# Designing a minibinder against a Xenia dihydrofolate reductase-like protein

The target is dihydrofolate reductase-like isoform X1 from Xenia sp. Carnegie-2017, possibly a single domain of it.

Target sequence: MAGRKISCIAAMSSKNRGIGKDGKLPWRLKSEMKYFSRITTDVKHEGKQNAVIMGRKTWESIPTKYRPMAGRLNVILSKTMSEAPDNVLLYPDLATALDALSQAPYVESIESLFIVGGHGVYKEAMVSDNLHRIYLTEVHIDVECDVFYRI

Starting binder: MKGLTEEEKLIIAYFRIAQRELMKLLPPGDTFEEFKEHLEENPDEYKNFVVTISSDLFGVPEEKARELFDRHREELFEEFLEFGEEFFSN

Folding the sequences together gives this model.
């Protein structure tokens, strides 16, 4: 049984100084925000939808008015949650989620699977045989000259 | 912000990245004004997002992040609002 391919979308702390100015949004970051929404929502096949997969911590961090993320099937990974909200899927880990999403009805209705965070889910995805693509958004920080970047 | 250690300056930079991540949650049909109103009415949701994302993505200990965030909460929120006004007004 072939597993579903997944894509990761991550924002990364950049070691390079950015093109931002004193907390103002640089034009590249505006494009990156539209890129995230477009990439995770757009489908090639009419009638399908994409899924966004996240850990419980990421899910709970989203302000209540804005979760679930609109236009996408939201999938939570947690061993401790007992139930998910209506129209949201809950699985204990990424492998279980991928198996379920490779079966009916999701194999027919869901086009692409995106990992949208957090750290633990990204780690799980990086070692998965299903990993297909990584979309990286490089964030350039124009912090005061004295900031030491961590690697 | 004044009087920050080098470590605190880095954590503040991570908060600013988390604020940009928060902007990604605004649905295409909503206005920034609606987003602002929700966060103003639910300041713990705003704080929780920024602290959680900073801890999760950059390894900031949550207790340290919460303490530093609270010391600069108003200034950080004002920066967030200015950023959002610029981003969504064009």
């Amino acid at each position: 049984m072939a597993g579903r391919k997944i894509s990761c979308i991550a924002a990364m702390s950049s070691k390079n100084r950015g093109i931002g100015k004193d907390g103002k949004l640089p034009w590249r970051l505006k494009s990156e925000m539209k890129y995230f929404s477009r990439i995770t929502t757009d489908v090639k096949h009419e009638g399908k939808q994409n899924a966004v997969i996240m850990g419980r911590k990421t899910w709970e961090s989203i302000p209540t008015k804005y979760r679930p993320m609109a236009g996408r099937l939201n999938v939570i990974l947690s061993k401790t949650m007992s139930e998910a909200p209506d129209n949201v899927l809950l699985y204990p880990d990424l492998a279980t989620a991928l198996d379920a999403l490779s079966q009916a009805p999701y194999v027919e209705s869901i086009e692409s699977l995106f990992i949208v965070g957090g750290h633990g889910v990204y780690k799980e995805a990086m070692v998965s045989d299903n990993l297909h693509r990584i979309y990286l958004t490089e964030v350039h920080i124009d912090v005061e000259c004295d900031v030491f970047y961590r690697i | 912000m004044k009087g920050l250690t080098e470590e605190e300056k880095l954590i503040i930079a991570y908060f600013r990245i988390a604020q940009r991540e928060l902007m990604k949650l605004l649905p295409p049909g909503d206005t920034f004004e609606e987003f602002k109103e929700h966060l103003e009415e639910n300041p713990d949701e705003y704080k929780n997002f920024v602290v959680t994302i900073s801890s999760d993505l950059f390894g900031v200990p949550e207790e340290k992040a919460r303490e530093l965030f609270d010391r600069h909460r108003e200034e950080l929120f004002e920066e967030f609002l200015e950023f959002g006004e610029e981003f969504f007004s064009n």

All structures and binding effects described here are predicted by computation, not measured.

1. The starting binder, the first parent sequence, receives H38L and E45H. H38 rests against target K65 and Y66, while E45 lies on target P63 and T64 and hydrogen-bonds to T64. For this variant, predicted binding deteriorates sharply, and no reliable bound structure emerges. Histidine may be unable to reproduce the glutamate's hydrogen bonds, though H38L could also be responsible. The parent sequence stays.

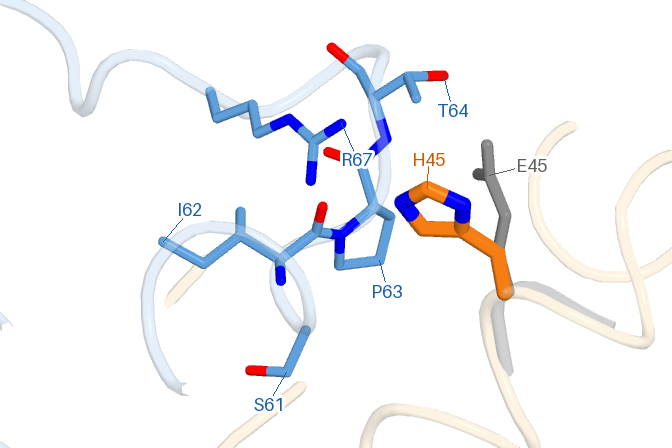
E45H near target P63 and T64, overlaid on the parent's pose, with the old side chain gray, the new one orange and target residues blue. These views use one predicted model apiece and draw its polar contacts as dashes; the text counts only contacts that most of the models share.

2. F49Y, D56N and E62Q alter F49, which contacts target S61; D56, which meets target G118 and hydrogen-bonds to the H119 backbone; and E62, which forms a salt bridge with target K57. The binder is now expected to bind far less readily, and its placement is uncertain. The swaps preserve shape fairly well, but removing two negative charges and adding a hydroxyl may disturb the polar pairing. None is kept.

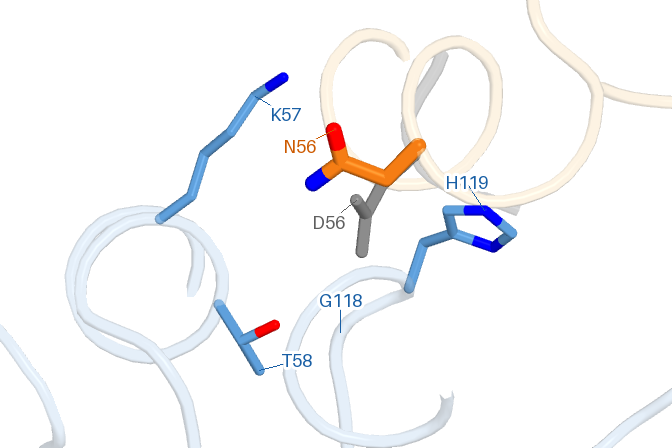
D56N beside target G118 and H119, overlaid on the parent's pose.

3. This variant carries A13F, M23V and F35V. A13 grazes target I141 and V143, M23 lies against target M33, and F35 against target Y66. The swaps make predicted binding much weaker, leaving no trustworthy pose, and are dropped. Shortening two side chains could strip away hydrophobic contact, while the new ring could crowd helix 1.

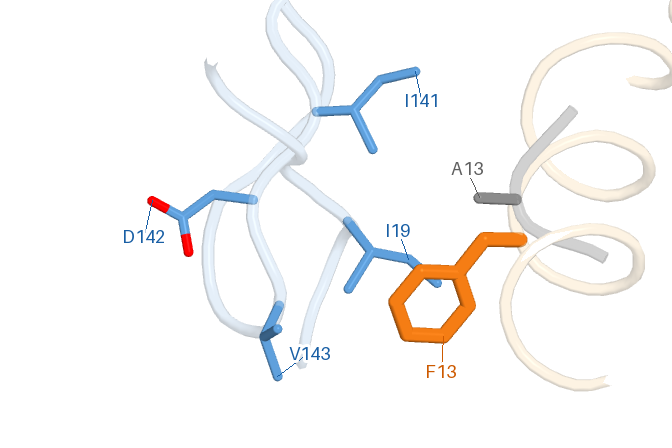
A13F with target I141 and V143.

4. The swaps are L26I, H38N and L81I. Loop residue L26 brushes target Y66, H38 in helix 2 contacts target K65 and Y66, and L81 in helix 4 has no lasting target contact. With these in place, the binder is predicted to bind better, and this becomes the parent sequence. N38 keeps only K65, and neither isoleucine holds a steady contact. However, binder L25 now reaches target Y66, and A13 settles against target I141. A subtle repacking may explain the gain, which cannot be assigned to one swap.

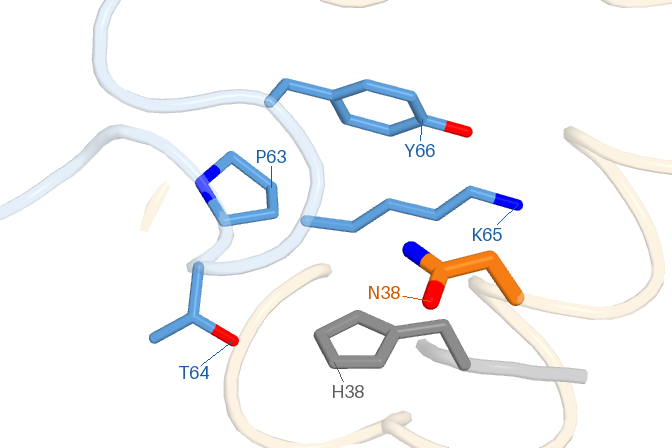
H38N next to target K65 and Y66.

5. L22E and E62R replace the leucine that sits on target P63 and the glutamate paired with target K57. In a word, the prediction is worse, and by a wide margin. No dependable complex is modelled, and the parent sequence stands. Both swaps look chemically unfavorable: one puts a charge against a nonpolar proline ring, and the other brings a positive charge toward a lysine.

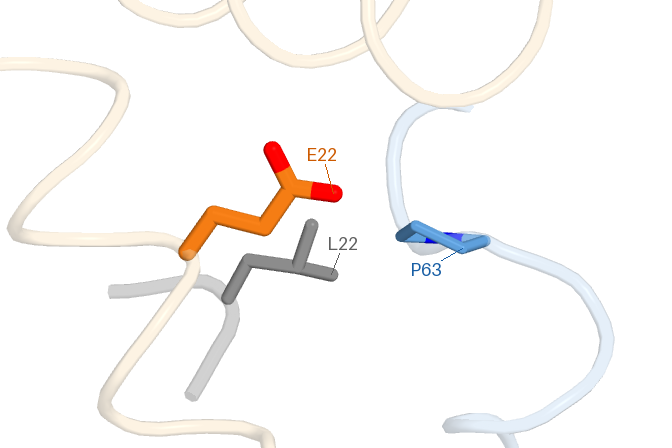
L22E beside target P63.

6. E34D, F49L and F83L shrink three side chains. E34 skims target K65 and Y66, F49 contacts target S61, and F83 contacts target M33. For this variant, binding probably deteriorates severely; the pose is unresolved and the swaps are discarded. Losing two aromatic rings may loosen both the interface and the binder's own packing.

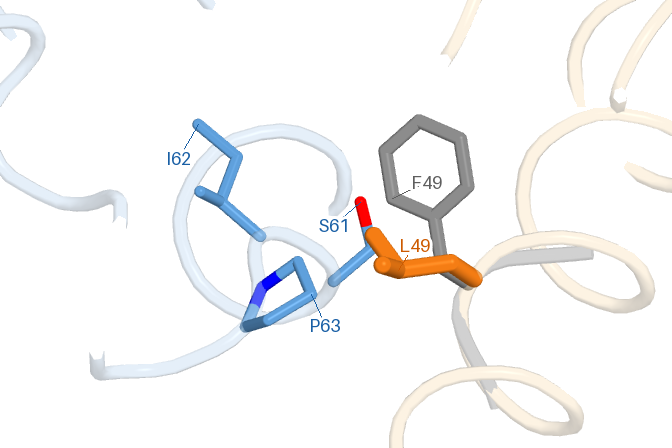
F49L near target S61, I62 and P63, overlaid on the parent's pose.

7. K9E reverses the charge of a residue with no stable target contact, and E45I replaces the hydrogen-bond partner of target T64, which also rests on P63. The binder is predicted to bind much less readily, without a credible pose, so neither swap stays. Isoleucine's side chain cannot hydrogen-bond, making E45I the likelier cause, although K9E is not tested alone.

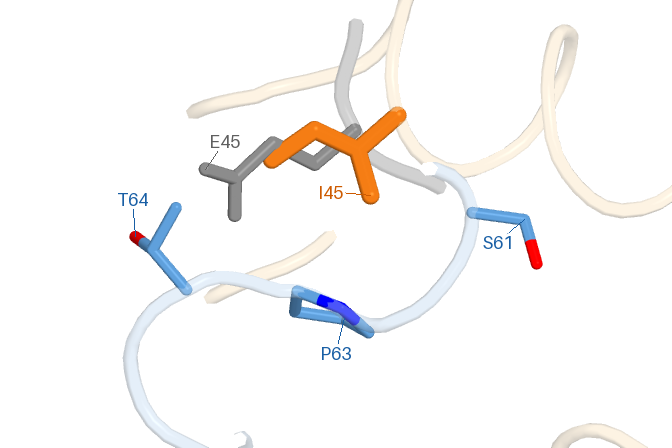
E45I with target P63 and T64.

8. E6Q and E21M change two helix 1 glutamates that only graze target E144 and A11, respectively. They make predicted binding essentially no different, and the parent sequence is retained. Q6 stays marginal, M21 nestles against target A11, and binder L57 gains target G118 and H119. The salt bridge from E62 to target K57 disappears. Gains and losses may cancel, or that bridge may be dispensable.

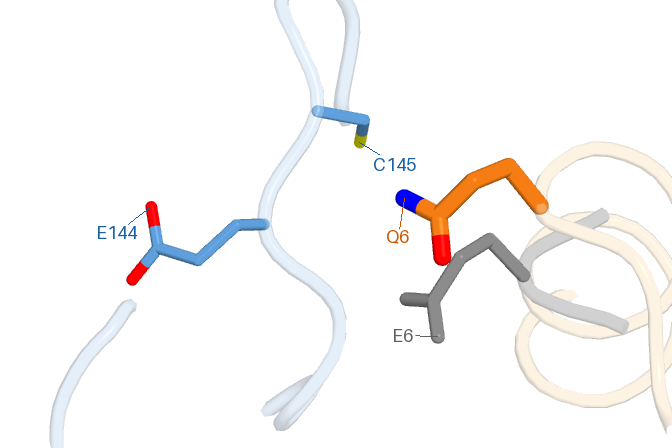
E6Q near target E144 and C145.

9. Here the swaps are R20K, M23L and E45M. R20 lightly touches target L29, E32, M33, T137 and V139; M23 contacts target M33; and E45 hydrogen-bonds to target T64. With these in place, the binder plausibly binds far worse and cannot be placed reliably. The first two swaps are conservative, so suspicion again falls on losing the E45 carboxylate. All are dropped.

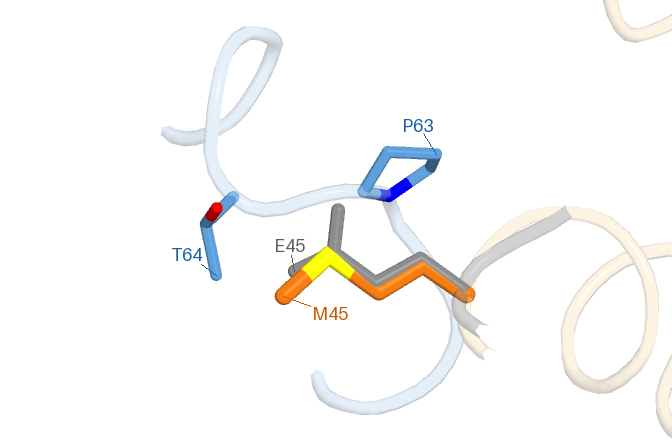
E45M beside target P63 and T64, overlaid on the parent's pose.

10. G3E, Y14L and D30F alter a loop glycine with no steady target contact, a tyrosine lying on target I141, and a loop aspartate at the fringe of target K65 and Y66. The computed verdict is much worse, with no convincing pose, and the parent sequence remains. Leucine may cover less of I141, and phenylalanine removes a negative charge near K65, but these effects cannot be separated.

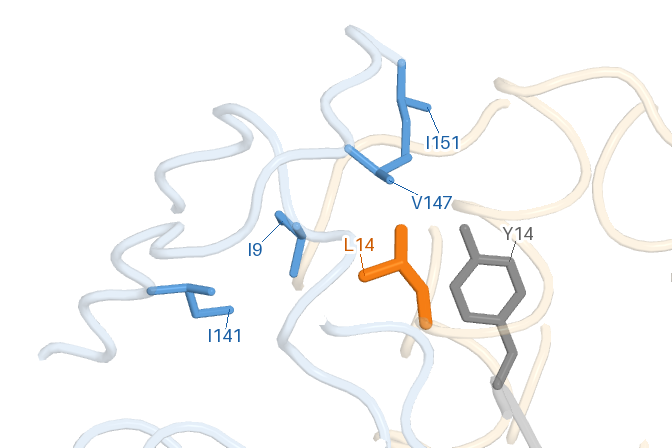
Y14L with target I141 and V147.

11. This variant combines R20N, N38R and F49L. R20 makes glancing contacts around target M33 and V139, N38 touches target K65, and F49 touches target S61. Predicted binding deteriorates greatly, no bound arrangement is well supported, and the swaps are set aside. Arginine could be repelled by K65, and F49L is shared with variant 6, which fares similarly.

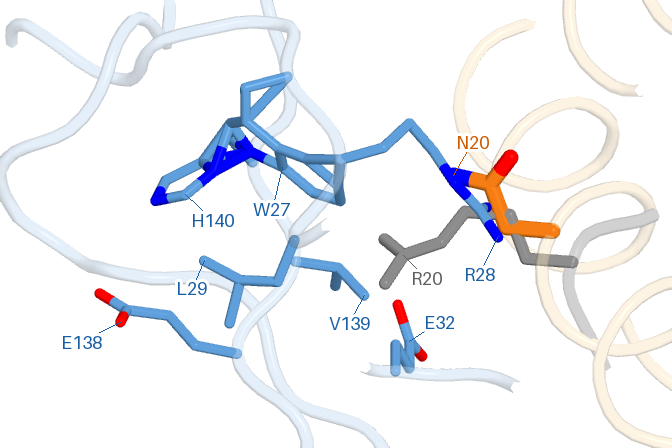
R20N near target L29, E32 and V139, overlaid on the parent's pose.

12. R20L, T52E and F87N change the loosely engaged R20, the threonine against target K57 and S61, and the ring against target K30 and M33. The binder is now expected to bind less readily, so the parent sequence stays. L20 finds target W27, E52 hydrogen-bonds to target S61, and binder K24 gains a backbone hydrogen bond with target S37. Yet E52 loses K57 and N87 keeps only K30. The new bonds may not repay the lost cover over M33.

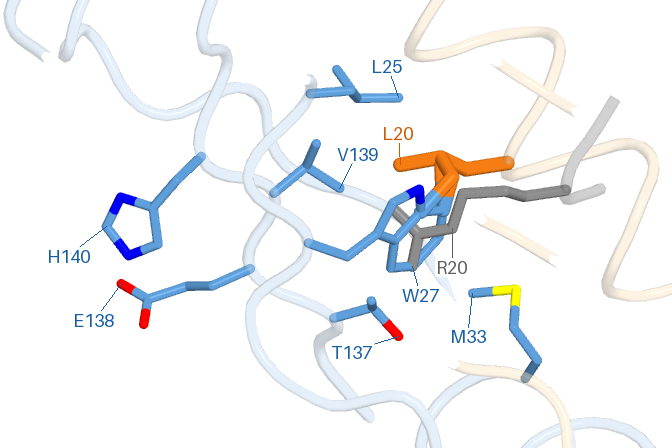
L20 from the R20L swap, with target W27, M33 and V139.

13. R20T, E45M and E62M remove three charges: R20 at the edge of target E32 and M33, E45 bonded to target T64, and E62 paired with target K57. They make modelled binding far weaker, with no settled pose, and are not kept. Since variant 8 tolerates losing the K57 bridge, that loss alone seems a poor explanation. E45M is a recurring suspect, though every swap of R20 has also accompanied a decline.

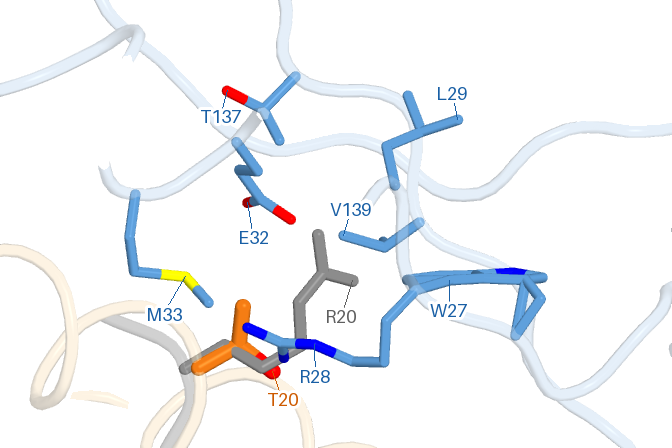
R20T near target E32, M33 and V139, overlaid on the parent's pose.

14. E34K reverses a charge at the margin of target K65 and Y66, and T52A trims the residue contacting target K57 and S61. With both in place, the binder is predicted to bind far worse, and both are discarded. K34 holds no steady contact, and A52 only brushes S61. The binder shifts: L25 gains target P63 and N38 bonds to target Y66, but A13 leaves target I141 and M23 leaves target M33. Repulsion from K65 and reduced contact at position 52 could each unseat it.

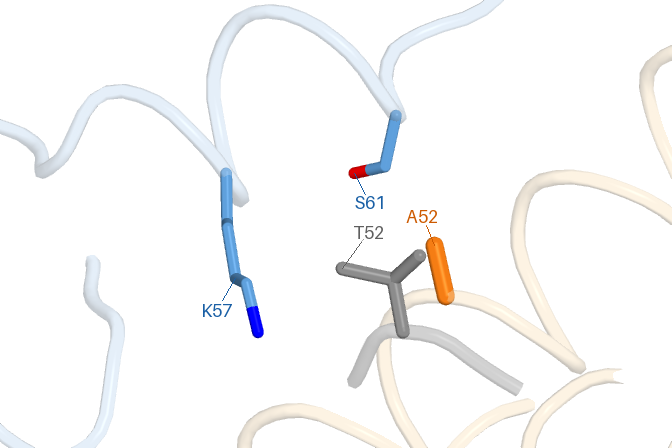
T52A with target K57 and S61.

15. L10F and R16L both fall in helix 1, where L10 contacts target C145 and R16 has no lasting partner on the target. Summed up in a word, the prediction is worse, and the parent sequence holds. F10 reaches target F148 and Y149, and L16 reaches target L25 and W27. The pose moves and adds contacts with target I19, G23 and L29, but A13 and Y14 lose target I141, and I17 loses target V139. The new hydrophobic groups seem to draw helix 1 away from a more useful strand surface.

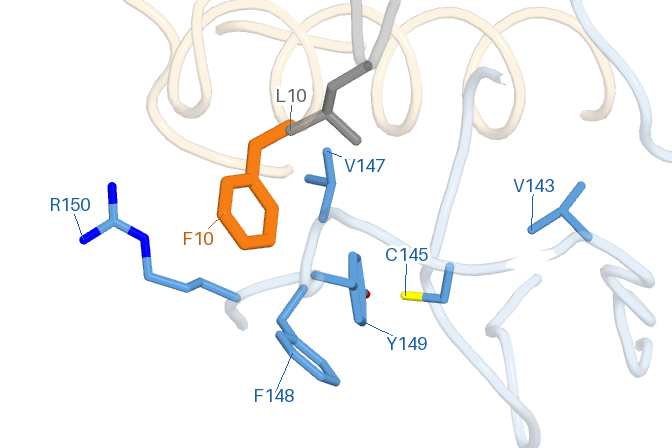
L10F near target C145, F148 and Y149.

16. The swaps are L22Y, K24L and T52K. L22 sits on target P63; binder K24 lies along target M33 and F36 and hydrogen-bonds to T137; T52 meets target K57 and S61. For this variant, binding probably deteriorates drastically, and no pose can be trusted. Tyrosine may crowd P63, leucine cannot keep the T137 bond, and lysine would face another lysine. None carries forward.

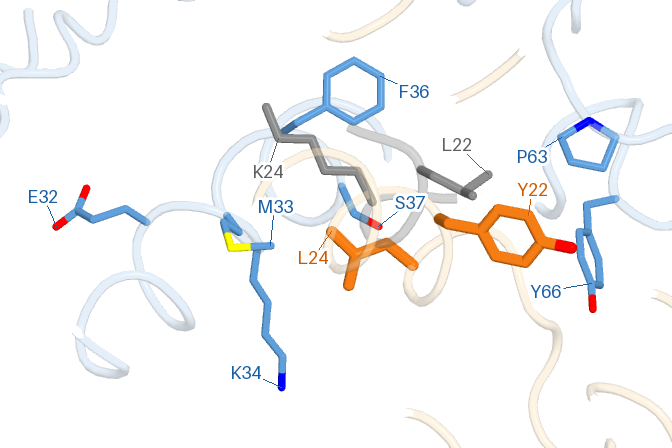
K24L and L22Y with target M33, F36 and P63.

17. A13K and D30E lengthen A13, which rests on target I141, and D30, which just reaches target K65 and Y66. The binder is now predicted to bind more readily, and this becomes the parent sequence. K13 still contacts I141. E30 forms a salt bridge with K65 and both leans on and hydrogen-bonds to Y66. One extra methylene probably brings the carboxylate within range, though A13K may contribute too.

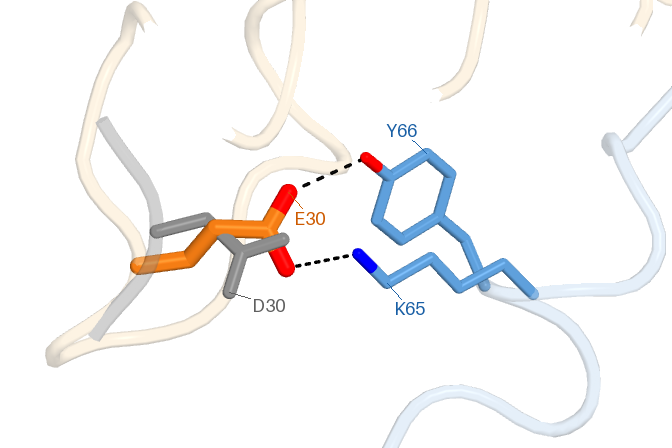
D30E beside target K65 and Y66.

18. This variant carries L10K, F32Y and T52Y. In the current parent sequence, neither L10 nor F32 touches the target steadily, while T52 contacts target K57 and S61. The swaps make predicted binding stronger, and all are kept. K10 forms a salt bridge with target D146, and Y32 still has no steady contact. Y52 spans target K57, T58 and S61 and hydrogen-bonds to T58. As the pose shifts, I26 gains target Y66, F49 gains target P63 and D56 gains contact with target H119, while K13 loses I141 and F35 loses Y66. Tyrosine plausibly offers a mix of breadth and hydrogen bonding that glutamate, alanine and lysine lack here, but the credit is shared among the swaps.

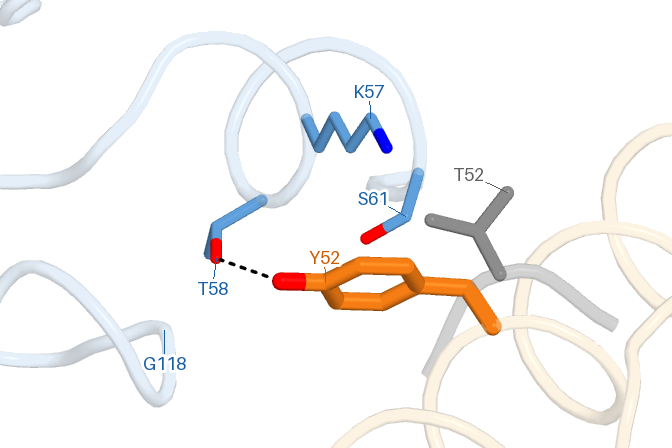
T52Y with target K57, T58 and S61.

Variant 18 is the best design overall, carrying L10K, A13K, L26I, D30E, F32Y, H38N, T52Y and L81I. It is predicted to bind far better than the starting binder, with a confidently modelled interface.

Final sequence: MKGLTEEEKKIIKYFRIAQRELMKLIPPGETYEEFKENLEENPDEYKNFVVYISSDLFGVPEEKARELFDRHREELFEEFIEFGEEFFSN

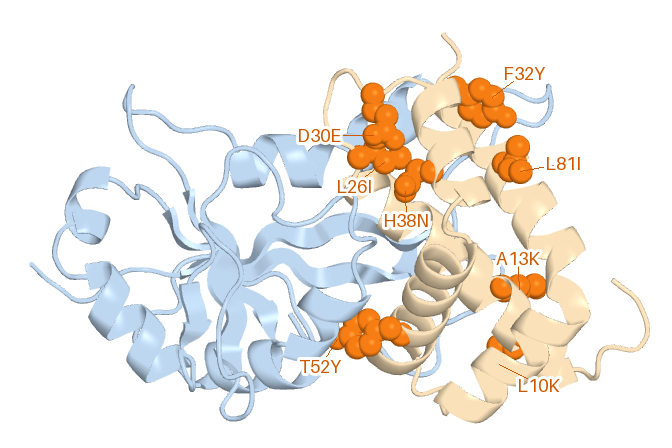
The final complex, with the target pale blue, the binder pale orange and side chains that differ from the start as orange spheres.

The predictions favor a binder that grips the target's K57 to Y66 stretch with both nonpolar and polar groups. Binder L22 and F49 cover target P63, while L25, I26 and P27 gather around target Y66. Glutamate at 45 hydrogen-bonds to target T64, glutamate at 30 engages target K65 and Y66, and a small neutral asparagine at 38 sits beside K65. Tyrosine at 52 reaches target T58, and aspartate at 56 bonds to the target's H119 backbone.

Elsewhere, they favor hydrophobic cover for target M33 from M23, F83 and F87, joined by the long side chains of R20 and K24, the latter bonding to target T137. I17 keeps helix 1 on target V139 and I141, while lysine at 10 and tyrosine at 14 supply polar partners for target D146.

They disfavor replacing E45 or F49, shrinking the side chains around target M33, placing positive charge near target K57 or K65, and adding hydrophobic contacts that pull helix 1 off its strand. Every variant changes several residues, so these preferences are inferences, best supported where the same pattern recurs.